The starting design was a 121-residue nanobody that laid all three CDR loops against a putative molybdenum-pterin-binding protein from Aquificota. The structures here were modelled, and every effect on binding is a prediction, not a measurement.

Target sequence: MKKNEIKYKVWLEKDGEIIIGLGRDELLRKVQETGSIKKAAESIGISYKKALEYIKAMEKRTGKKLVETKRGGKERGGSSLTEEALILLNRFEKIKKDFDSLVRKLESNG

Starting nanobody, numbered sequentially rather than by an antibody scheme: ELQLVESGGGLVQAGGSLTVSCAASGFALEYHAVGWSRQAPGKERELVAGIINERYILYADTVKGRFTISRDNAKNTLYLQMNSLKPEDTAMYYCARVVGVQGDTVRFGYWGQGTQVTVSG

CDR1 rested on a helix bearing the target's Ile87, Arg91 and Lys94, while CDR2 reached its Arg29, Gln32, Asn90 and Glu93. In CDR3, the backbones of Val99, Val101 and Gly103 hydrogen-bonded to those of target Glu83, Leu81 and Gln32. The binder's Arg97 and Arg107 added salt bridges to target Glu83 and Glu68. Each variant was built on the best design so far and compared with it.

Swapped into the starting design, Tyr56Leu + Val98His severely impaired predicted binding. Tyr56 in CDR2 had leaned on target Gln32, while Val98 in CDR3 only grazed target Glu83 and Leu86. The variant could not be placed reliably, and neither replacement can be blamed alone.

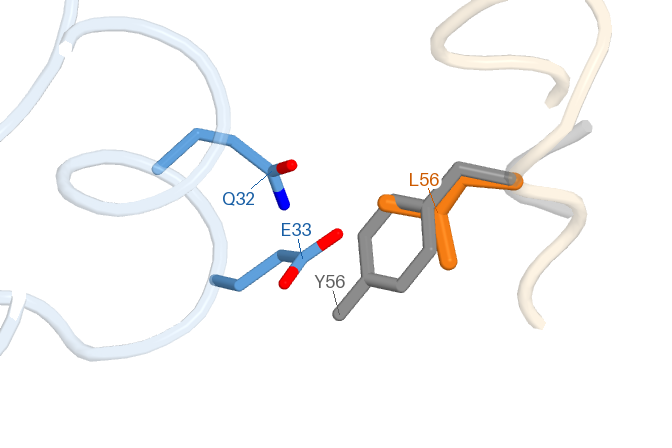
Tyr56Leu laid onto the earlier pose, with the old side chain gray, the new one orange, and target Gln32 and Glu33 blue. Only one of the repeated predictions is pictured each time, with dashes for its possible hydrogen bonds; the text goes by what most predictions agree on, which may be fewer bonds.

The binder carrying Arg97Phe showed a large loss of predicted affinity. No dependable binding position emerged, but an uncharged ring cannot reproduce the salt bridge from CDR3 to target Glu83, which is a likely cause.

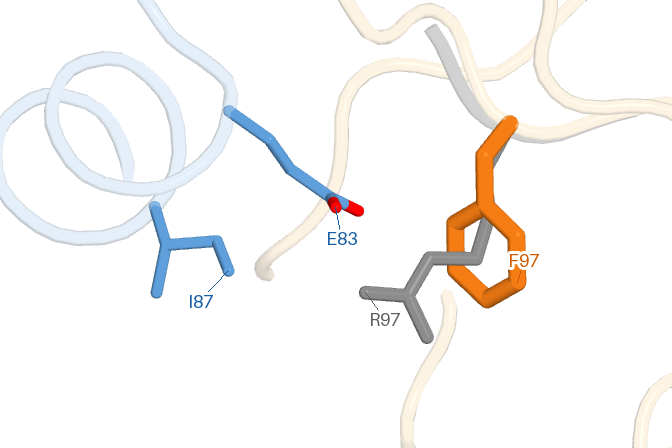
Arg97Phe laid onto the earlier pose, beside target Glu83 and Ile87.

Next came Arg97His, predicted to reduce binding sharply. Its placement was uncertain too. Histidine is polar, but being shorter than arginine and mostly neutral, it is probably a poorer partner for target Glu83.

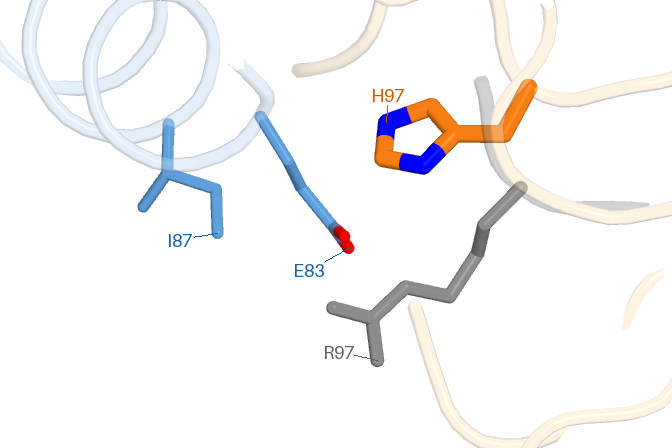
Arg97His with target Glu83 and Ile87.

With Arg97Glu, modelled binding weakened greatly, leaving no trustworthy complex. In the original arrangement, this replacement would point a negative charge at target Glu83, presumably turning attraction into repulsion.

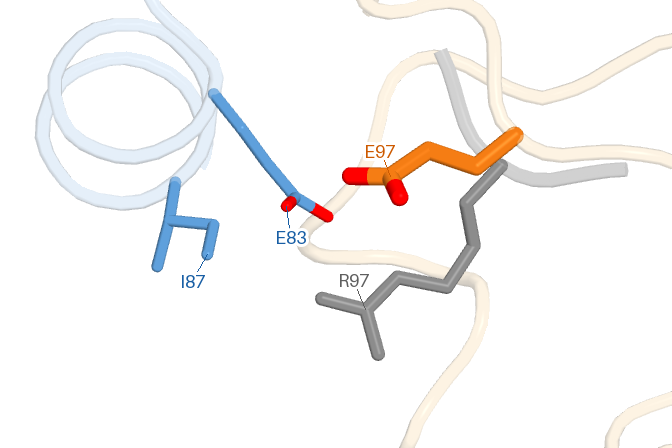
Arg97Glu overlaid on the earlier pose, near target Glu83 and Ile87.

The Arg97Ile + Gly100Ala replacements greatly reduced predicted affinity, again without a reliable placement. Isoleucine cannot form the salt bridge, and alanine added a methyl group where CDR3 had just brushed target Leu81. Losing arginine could explain the result by itself, so alanine's effect is unknown.

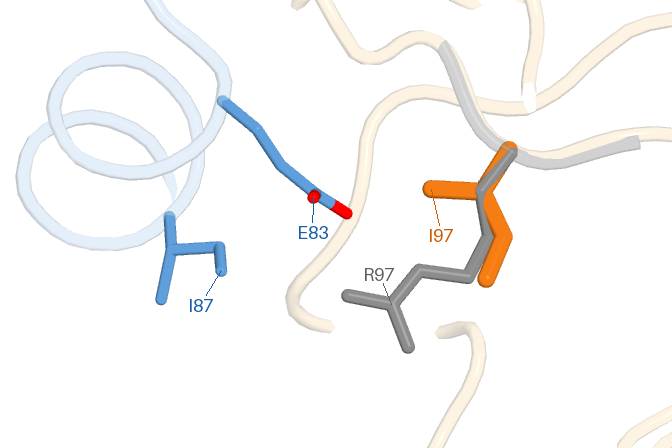
Arg97Ile overlaid on the earlier pose, with target Glu83 and Ile87.

Introducing Tyr56Leu + Val101Tyr badly impaired computed binding and left the pose unresolved. Besides its backbone bond, Val101 had nestled against target Gln32 and Leu86. Tyrosine may be too bulky there, but the variant also lacked the binder's Tyr56 ring, so the causes cannot be separated.

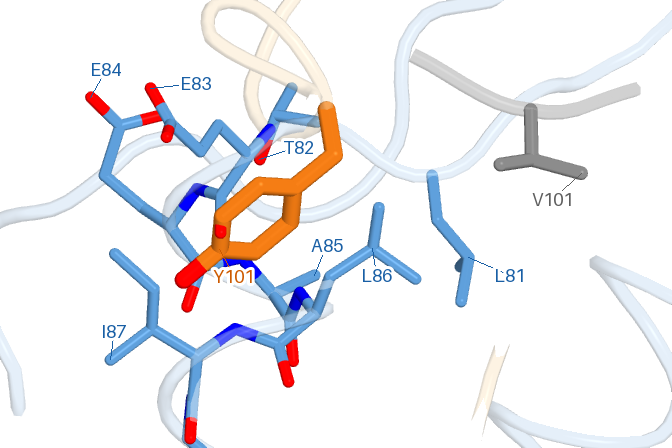
Val101Tyr laid onto the earlier pose, alongside target residues Leu81 through Leu88.

Compared with the starting design, the binder carrying Val98Leu showed a steep loss of predicted affinity. Valine's faint contact with target Glu83 and Leu86 does not explain this, and the variant gave no credible pose to inspect. Perhaps valine, which branches close to the backbone, helps shape CDR3.

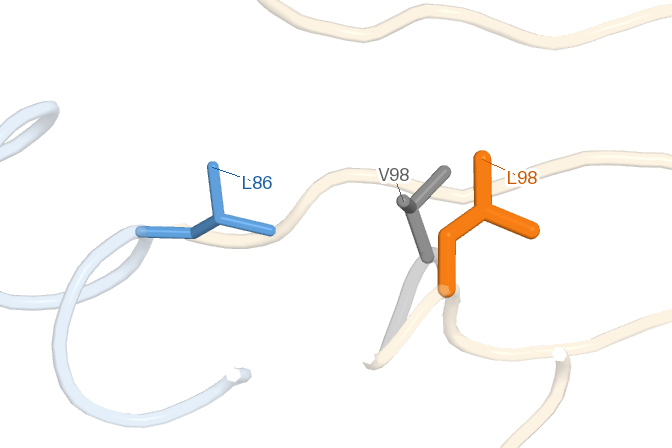
Val98Leu beside target Leu86.

For Tyr31Asp + Val99His, the prediction was essentially unchanged binding. In CDR1, Tyr31 had lain against target Arg91 and Lys94, and aspartate traded the lysine contact for a salt bridge to the arginine. His99 kept valine's packing and backbone bond with target Glu83, the latter needing no particular side chain. Gains and losses may have cancelled, and the starting design stayed.

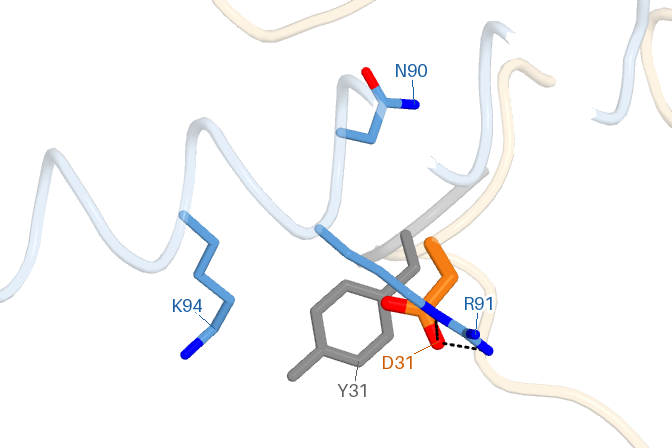
Tyr31Asp with target Asn90, Arg91 and Lys94.

With Glu54Tyr, predicted binding improved. The CDR2 glutamate had hardly reached target Lys97, whereas tyrosine settled against target Glu93. Exchanging a negative charge for a broad ring plausibly suits that acidic neighbour. Elsewhere, the binder's Ala33 met target Leu86, although its Asn53 lost a hydrogen bond to target Glu93 and its Arg55 approached the similarly charged target Arg29. This became the best design so far.

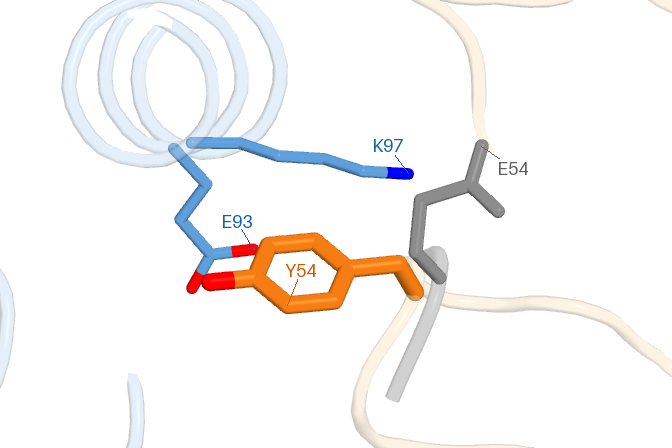
Glu54Tyr with target Glu93 and Lys97.

The Tyr54Gly replacement drastically reduced expected affinity and left no reliable pose. It removed the ring resting on target Glu93. Since the original glutamate had managed with little contact, glycine's flexibility may also have unsettled CDR2.

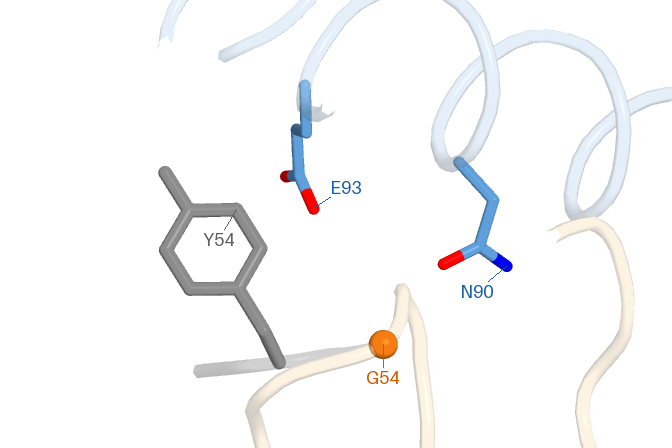
Tyr54Gly laid onto the earlier pose, near target Asn90 and Glu93.

Swapped into the best design so far, Asn53Tyr boosted predicted binding. In that design, the CDR2 asparagine hydrogen-bonded to target Gln32. Tyrosine kept that bond while spreading across target Arg29, Gln32, Leu89 and Glu93, probably filling the space between the helices better. The binder's Tyr54 also gained a backbone hydrogen bond to target Glu93, and its Gln102 came against target Gly35. Asn53Tyr was carried forward with Glu54Tyr.

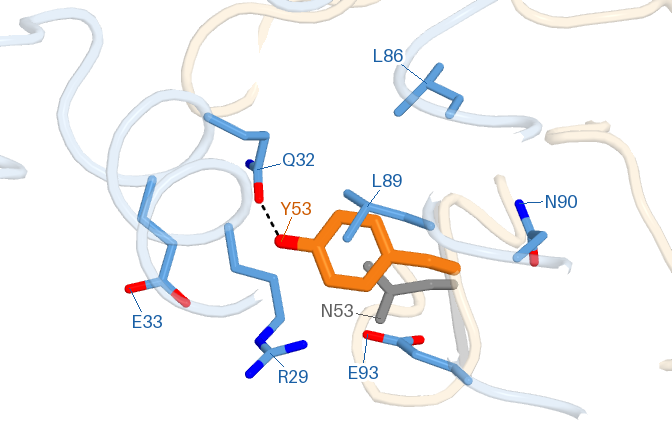
Asn53Tyr among target residues including Arg29, Gln32, Leu89 and Glu93.

The binder carrying Tyr56Asp showed a large loss of computed affinity. Tyrosine had rested on target Gln32, but the short, charged aspartate found no lasting contact, suggesting that the ring's reach and surface matter. The backbone bond from binder Tyr54 to target Glu93 also disappeared.

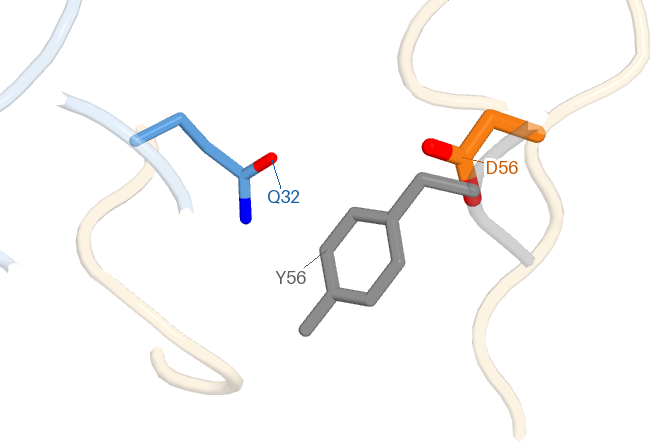
Tyr56Asp beside target Gln32.

Arg97His, now in the design with both added tyrosines, was predicted to reduce binding. This time a pose held, with a hydrogen bond to target Glu83 in place of the salt bridge, and binder Val98 lost its packing against target Leu86. A hydrogen bond apparently could not stand in for the charge pair.

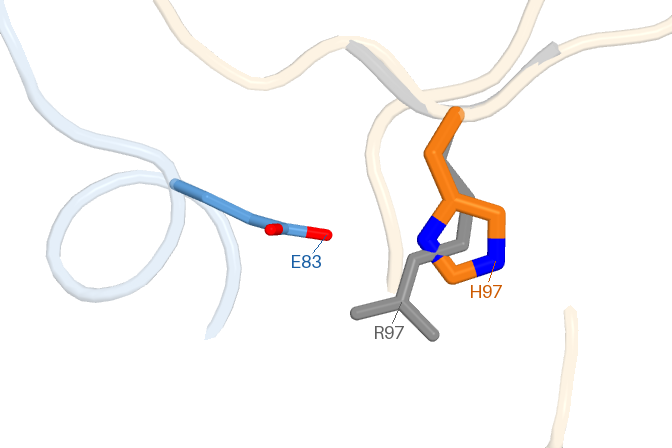
Arg97His with target Glu83.

With Tyr31Phe + Ile52Leu, modelled binding weakened. Phenylalanine, lacking tyrosine's hydroxyl, stayed against target Arg91 but lost target Lys94, while Leu52 in CDR2 preserved the backbone bond to target Asn90. Binder Tyr53 gained contact with target Leu86 and Asn90, yet binder Val98 lost its hold on that leucine. Neither replacement was tested alone.

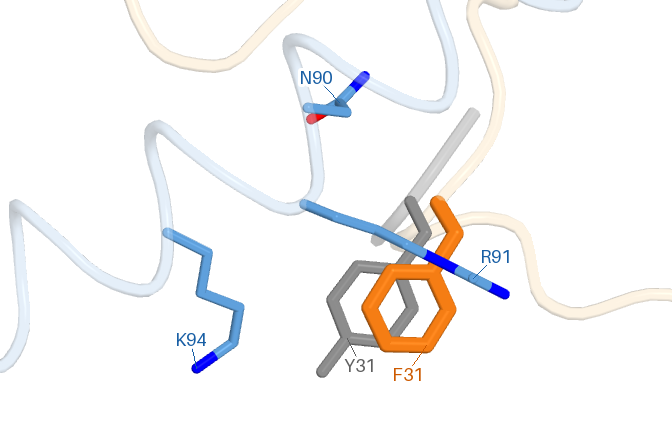
Tyr31Phe with target Asn90, Arg91 and Lys94.

The Tyr54Lys replacement greatly reduced predicted affinity. Tyrosine had lain against target Glu93 and Lys97, bonding to the former through its backbone. With lysine, the nanobody took a different pose in which that backbone bonded to target Glu83. A flexible, positive side chain seems a poor substitute for a ring on this patch of mixed charge.

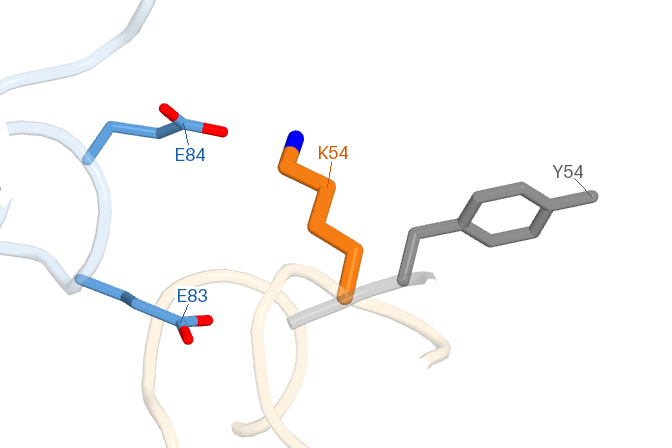
Tyr54Lys near target Glu83 and Glu84, with the old binder laid onto the new pose.

Introducing Gln102Asp severely impaired expected binding, and the complex could not be modelled with confidence. This CDR3 glutamine had fitted against target Gly35, Gly78, Ser79 and Ser80. Aspartate may be too short to do so, and its charge may be costly to bury among those small, neutral residues.

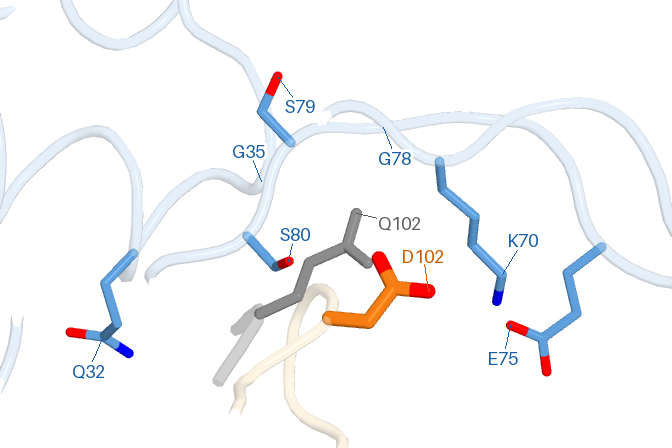
Gln102Asp overlaid on the earlier pose, near target residues including Gly35, Gly78, Ser79 and Ser80.

Against the best design so far, the binder carrying Val98Leu again showed a loss of predicted affinity. Here valine sat against target Leu86, while the larger leucine only skimmed it and target Glu83. Binder Tyr53 gained contact with target Asn90, but binder Tyr31 lost target Arg91 and binder Tyr54 lost its backbone bond to target Glu93. Such scattered changes suggest that the loops were seated differently.

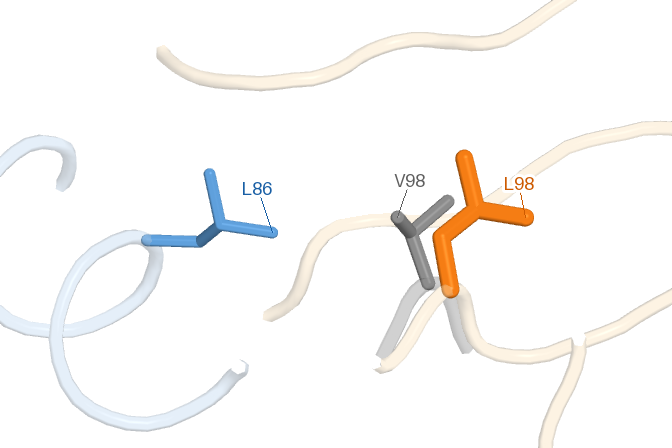
Val98Leu next to target Leu86.

For Tyr53Thr + Gly100Gln, the prediction was enhanced binding. Threonine gave up most of tyrosine's contacts, but still touched target Leu89 and hydrogen-bonded to target Glu93. Where glycine had scarcely met target Leu81, glutamine lay against target Ser80 and hydrogen-bonded to it and to target Glu68, a good match for an amide that can both donate and accept.

Binder Tyr54 also spread onto target Asn90 and Lys94, and binder Arg55 formed a salt bridge with target Glu26. The bridges from binder Glu30 and Arg107 to target Lys94 and Glu68 were lost. Both replacements were kept, and neither can take the credit alone.

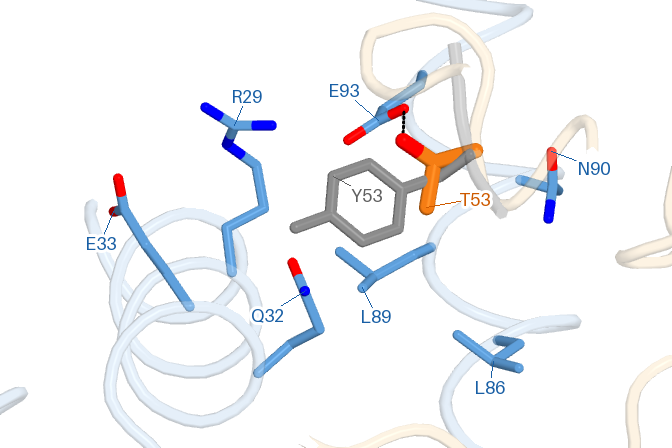
Tyr53Thr among target residues including Arg29, Gln32, Leu89 and Glu93.

The best design overall carried Asn53Thr + Glu54Tyr + Gly100Gln. It was predicted to bind far better than the start, with a confidently modelled interface.

Final sequence: ELQLVESGGGLVQAGGSLTVSCAASGFALEYHAVGWSRQAPGKERELVAGIITYRYILYADTVKGRFTISRDNAKNTLYLQMNSLKPEDTAMYYCARVVQVQGDTVRFGYWGQGTQVTVSG

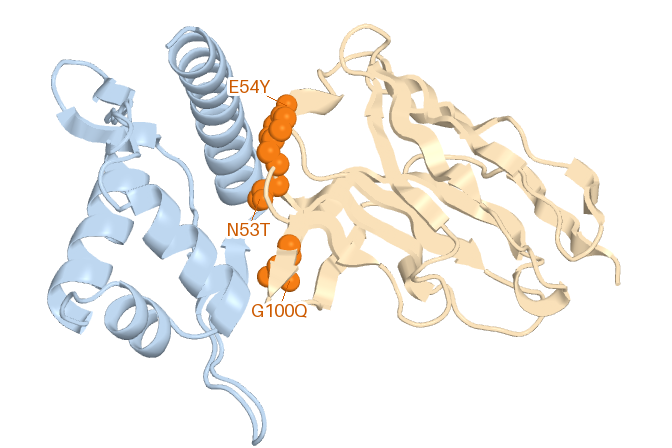
The final complex, with the target pale blue, the binder pale orange, and side chains that differ from the start as orange spheres.

For this target, the predictions favor a CDR3 held by backbone hydrogen bonds and by a long, positive arginine at binder position 97, facing target Glu83. They prefer valine to leucine at position 98 and glutamine to aspartate at 102. In CDR2, they favor tyrosines at 54 and 56, lying against target Glu93 and Gln32. Binder position 53 did well with side chains that combine packing and a hydrogen bond: tyrosine, or threonine when paired with glutamine at 100.

The modelled results argue against replacing the binder's Arg97, putting glycine or lysine at 54, or putting aspartate at 56 or 102. Its Tyr31, Ile52, Val99 and Val101 are reasonable to keep, though they were changed only in pairs and their individual needs remain less certain.